The target is a STAS/SEC14 domain-containing protein from Xanthomonadaceae.

Target sequence: MEQKDYSIAFARLNGGLSATVRGERTLGNTVAYWERILEQIREQRPRWVYLCDLLSGDELAISEWRALVETMKGRGLEGLRIAHVKPNGMDHLEYCEIFAREAGIDARAFSDAGVADRWLRYGVDEESA

Starting nanobody, numbered sequentially: QVQLQESGGGSVQAGGSLKLSCAASGRTFSISLIGWFRQAPGQDREFVATIKRGGRTDYADSVKGRFTISRDNAKNTGYLQMNSLKPEDTAVYYCAAWRRGGSPGRYFYGYWGQGTQVTVSS

All structures and binding effects here are computed predictions, not measurements.

## Variant 1

What happens when the binder receives D58M in CDR2 with P104N and G105N in CDR3?

Predicted affinity falls. Neither the starting nanobody nor this variant has a reliably modelled binding position, so contacts cannot explain why. The start remains the working design.

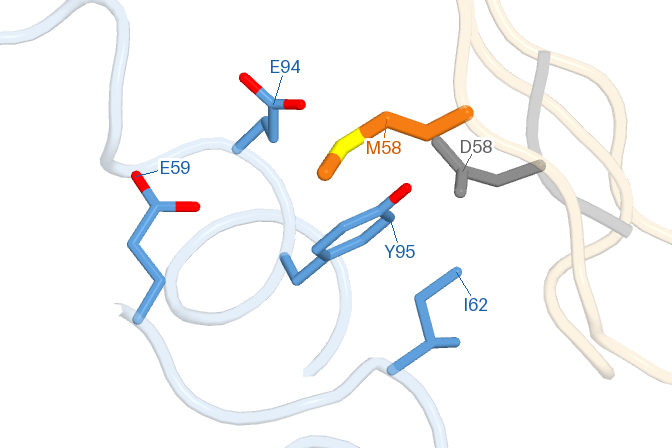
D58M near target E59, I62, E94 and Y95, with the old side chain gray, the new one orange and target residues blue. Here and below, any dashes link polar atoms that lie close in one sampled model; the text counts only contacts that most of the models share.

## Variant 2

How do R106K and Y109T in CDR3 fare?

The calculation disfavors them. One keeps a positive charge and the other removes an aromatic ring, but the placement is too uncertain to blame either.

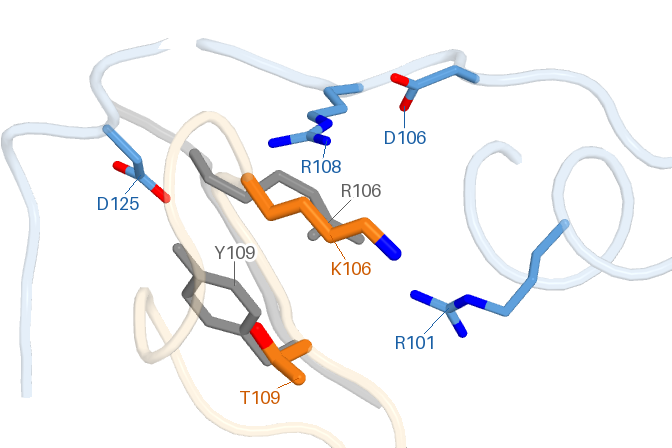
R106K and Y109T near target R101, D106, R108 and D125, with the old binder overlaid on the new pose.

## Variant 3

What does Y107R do in CDR3?

Predicted affinity is about unchanged, and the substitution is not kept. Neither the ring nor the positive side chain yields a dependable pose.

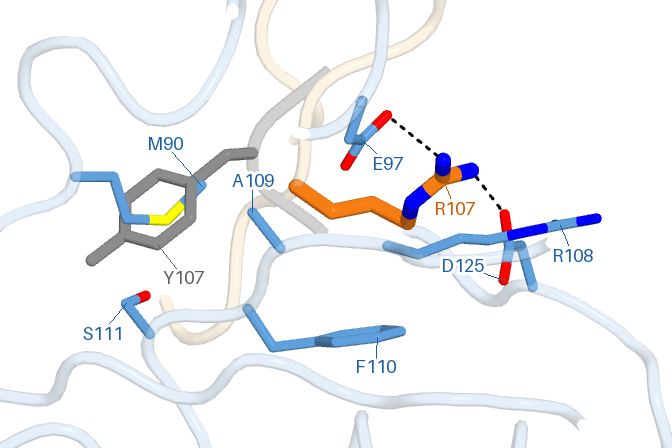
Y107R near target M90, E97, R108 and F110.

## Variant 4

What follows from D58N with Y109L?

The binder is less likely to bind, by the model. It loses a charge and a ring, with no trustworthy contacts to show which matters.

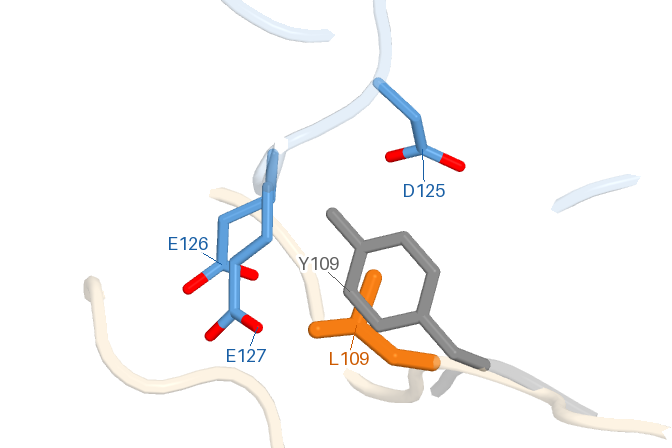
Y109L near target D125, E126 and E127.

## Variant 5

What about R106Y with F108N?

The predicted effect is negative. CDR3 gains a ring at one position and loses one at another, but the unsettled pose leaves the result unexplained.

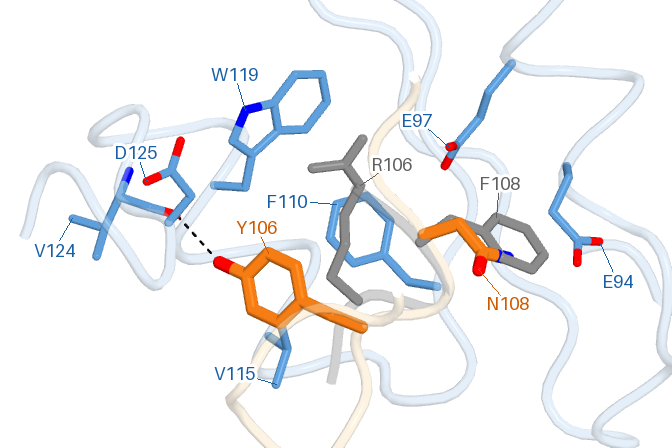
R106Y and F108N near target E94, E97, F110 and D125.

## Variant 6

How does the binder respond to G105T and Y109R?

Predicted affinity drops. Replacing glycine may restrict the loop, although no reliable structure supports that guess.

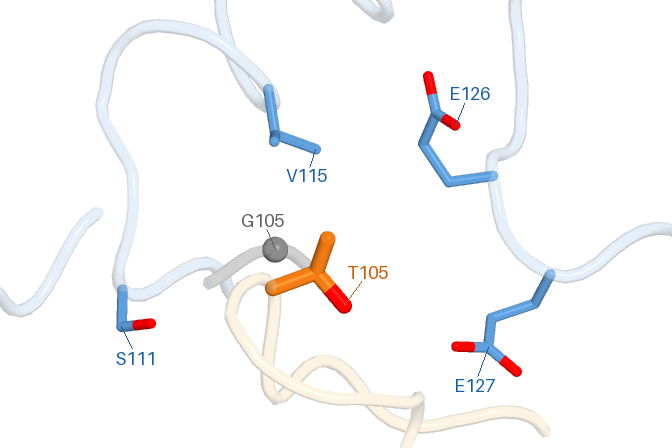
G105T near target S111, V115, E126 and E127.

## Variant 7

What does F108H do on its own?

The predicted effect is roughly neutral. H108 rests against target L93 and E94, whereas the phenylalanine had no dependable placement. That brings no advantage, so the start is still the working design.

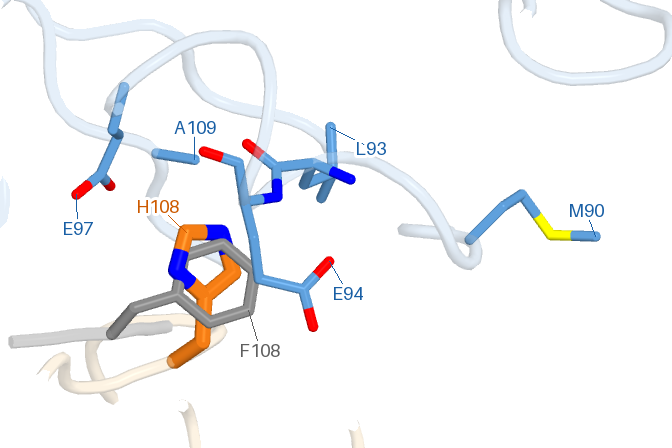
F108H near target L93, E94 and E97.

## Variant 8

What comes of D58Y with Y107W?

Predicted affinity rises sharply, and this becomes the working design. A defined interface appears, with Y58 lying against target I62 and F99. W107 touches target K86, P87, G89, L93 and A109 through S111, hydrogen-bonds to the backbone of K86 and F110, and pairs its own backbone with A109.

The two aromatic residues plausibly anchor separate patches by burying nonpolar surface, but their individual shares are unknown.

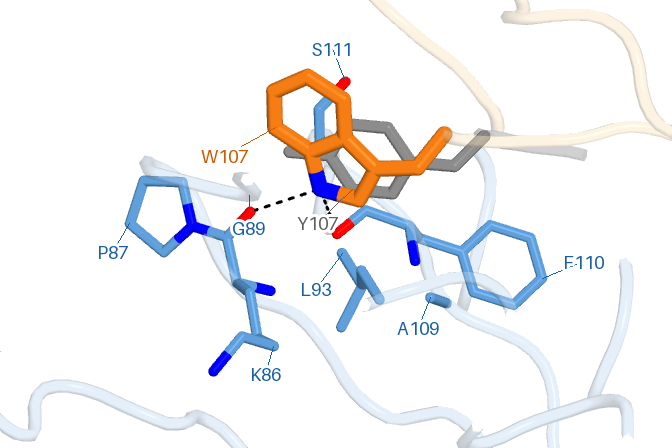
Y107W near target K86, P87, L93, A109 and F110.

## Variant 9

How do R27N in CDR1 and R99S and Y111P in CDR3 fare?

They are strongly disfavored by the calculation, and the pose becomes uncertain. R27 only grazed the target's tail, but R99 formed a salt bridge with target E127 and a hydrogen bond to the S128 backbone. Y111 also hydrogen-bonded to E127. Losing this hold on the acidic tail may be responsible, as may proline's backbone constraint.

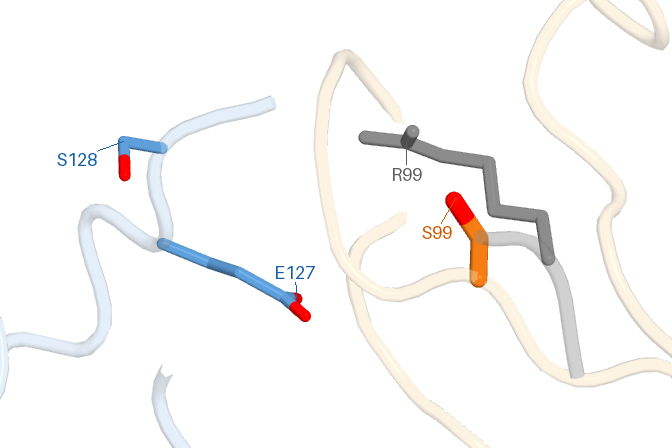
R99S near target E127 and S128.

## Variant 10

What is the effect of R56Q and Y58H in CDR2 with R100S in CDR3?

The binder is far less likely to bind, by the model, and loses its defined placement. R56 only brushed target H92, and R100 had no consistent partner. Suspicion therefore falls on the smaller, more polar histidine replacing Y58 against target I62 and F99, though that substitution is not isolated.

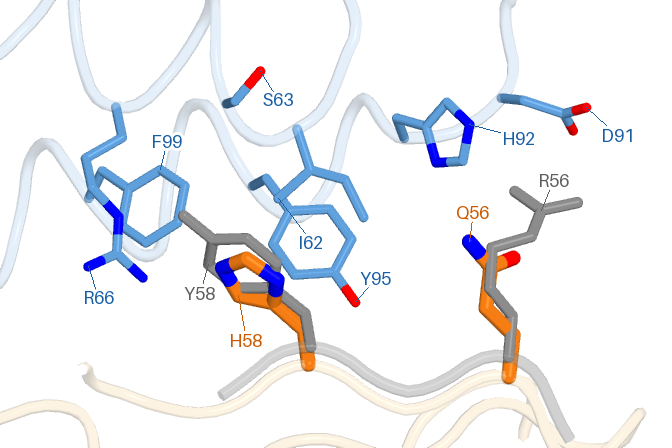
Y58H and R56Q near target I62, H92, Y95 and F99.

## Variant 11

What happens with Y58I alone?

Predicted affinity falls steeply, and no reliable pose remains. Isoleucine is nonpolar, so hydrophobicity alone seems insufficient beside target I62 and F99. Tyrosine's reach and broad, flat ring probably matter, which also fits the histidine result.

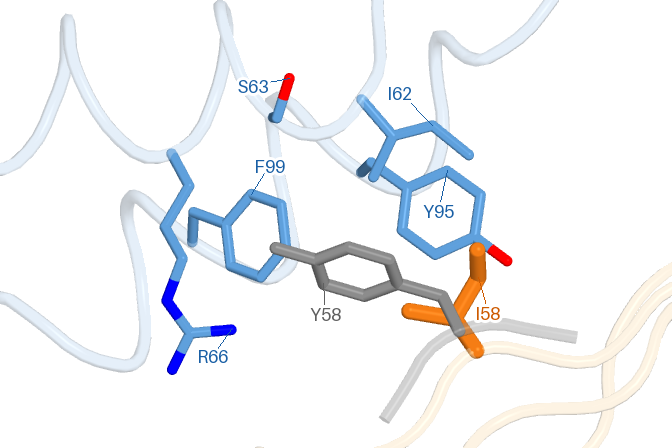
Y58I near target I62, R66 and F99.

## Variant 12

What do K52F in CDR2 and F108Y in CDR3 do?

The predicted effect is strongly negative, and the pose is again uncertain. K52 made a hydrogen bond to target H92 and a salt bridge with E94, neither possible for a phenylalanine side chain. F108 lay against target L93 and E94, where an added hydroxyl might fit poorly. Either substitution could be responsible.

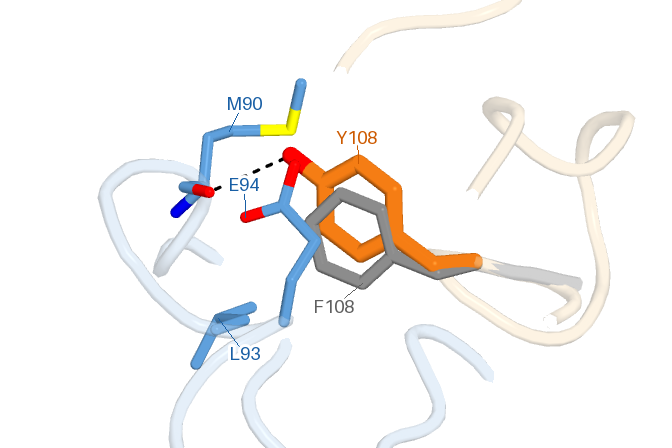
F108Y near target M90, L93 and E94.

## Variant 13

How does L33I in CDR1 fare with R56E?

The calculation favors the pair, which enters the working design. I33 keeps leucine's contacts with target E94 and Y95 and adds I98. E56 settles against target I62, whereas arginine merely skimmed H92, and Y58 gains target S63 and R66.

CDR3 gives up backbone hydrogen bonds to target A109 and E126, along with W107's packing on target K86. A closer fit against the target's helices may outweigh those losses.

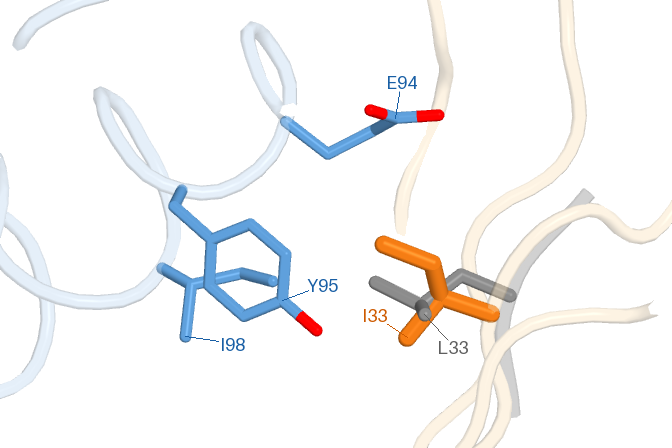
L33I near target E94, Y95 and I98.

## Variant 14

What results from S32Y in CDR1 with W107Y and F108Y?

Predicted affinity falls a long way. Position 32 loses its hydrogen bond to target E94, and I33 loses its packing. The smaller Y107 still makes backbone hydrogen bonds but no longer covers target P87 and N88, while Y108 loses target A109. Binder R106 also approaches the like-charged target R101. The damage is spread too widely to assign to one substitution.

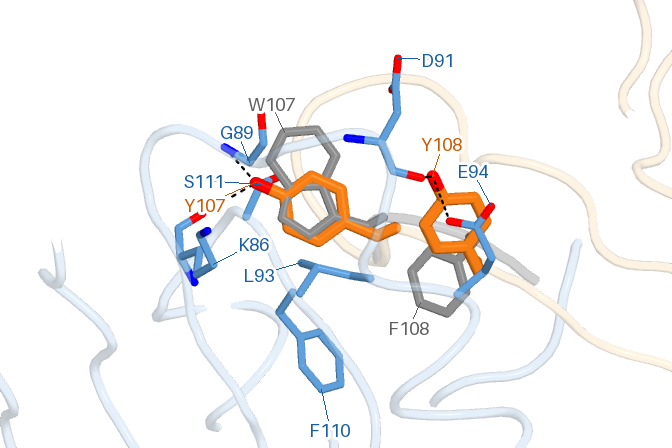
W107Y and F108Y near target K86, G89, L93, E94 and F110.

## Variant 15

What does the charge reversal K52E do?

The binder is more likely to bind, by the model, and E52 is carried forward. It keeps the hydrogen bond to target H92 but gives up lysine's salt bridge, which by this stage is with D91.

Local contacts do not explain the gain. It may come from a shift in CDR3, where R100 now hydrogen-bonds to the backbone of target G89 and M90, and Y111 to target E127.

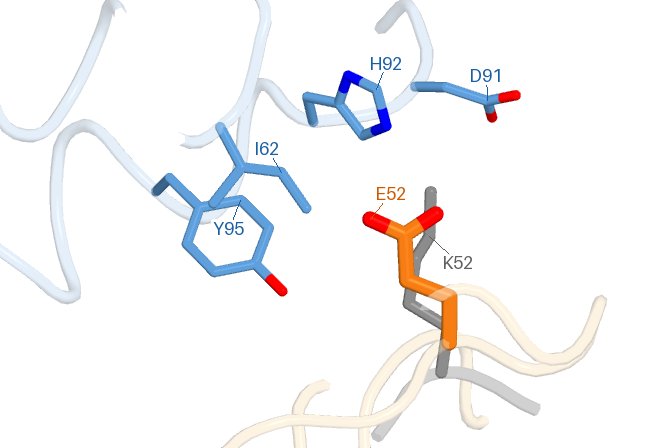
K52E near target D91, H92 and Y95.

## Variant 16

What follows from S32R with G101S and G110T in CDR3?

Predicted affinity rises, and all three join the working design. R32 replaces serine's hydrogen bond to target E94 with salt bridges to both D91 and E94, a natural match for this acidic patch. S101, like the glycine, has no lasting contact, and T110 just brushes target E97.

Elsewhere, R27 gains a salt bridge to target E127 and F47 meets target I98. G105 pairs backbones with target D112 as P104 leaves it. R32 is a plausible contributor, but is not tested alone.

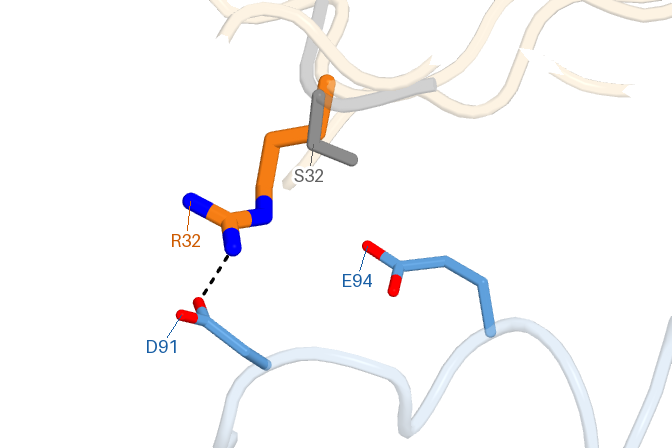
S32R near target D91 and E94.

## Variant 17

How do E56Q and R106E fare?

The calculation strongly disfavors them, so neither is kept. Q56 retains little of the contact with target I62. R106 formed salt bridges with target E97 and D125, despite the nearby positive R108 of the target. E106 loses both and instead contacts target M90 and S111.

R32 also loses target D91, and a few new packing contacts do not compensate. Repulsion from the acidic pair probably contributes, though the two substitutions cannot be separated.

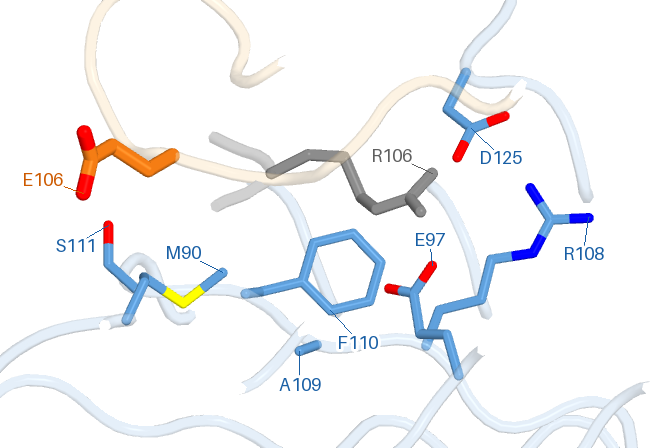
R106E near target E97, R108, F110 and D125.

## What the target wants

Variant 16 is the best design overall, with a confidently modelled interface and far higher predicted affinity than the start. It carries S32R, L33I, K52E, R56E, D58Y, G101S, Y107W and G110T.

Final sequence: QVQLQESGGGSVQAGGSLKLSCAASGRTFSIRIIGWFRQAPGQDREFVATIERGGETYYADSVKGRFTISRDNAKNTGYLQMNSLKPEDTAVYYCAAWRRSGSPGRWFYTYWGQGTQVTVSS

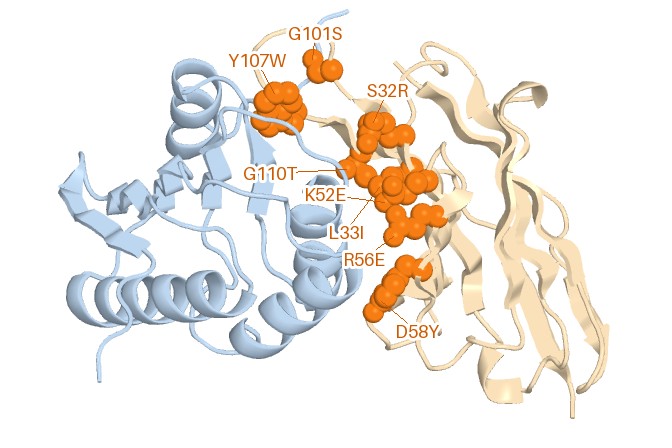
The final complex, with the target pale blue, the binder pale orange and side chains that differ from the start as orange spheres.

The predictions favor two large aromatic anchors: binder Y58 against target I62 and F99, and W107 between the target's P87 loop and its A109–F110 strand. Nonpolar binder residues I33, W98 and F108, with framework F37 and F47, cover the target helix from L93 to F99.

Around this core, the model favors arginines facing acids: binder R32 at target D91 and E94, R100 at E94, R106 at E97 and D125, and R27 and R99 at E127, which binder Y111 also hydrogen-bonds. Positive charge is not preferred everywhere, since glutamate beats lysine at binder position 52 and is also kept at 56.

The clearest substitution to avoid is Y58I. Shrinking W107, adding a hydroxyl to F108, placing bulky rings at 32 or 52, removing the E127 partners and reversing the charge at 106 are also disfavored by the calculation, though only in combination with other substitutions.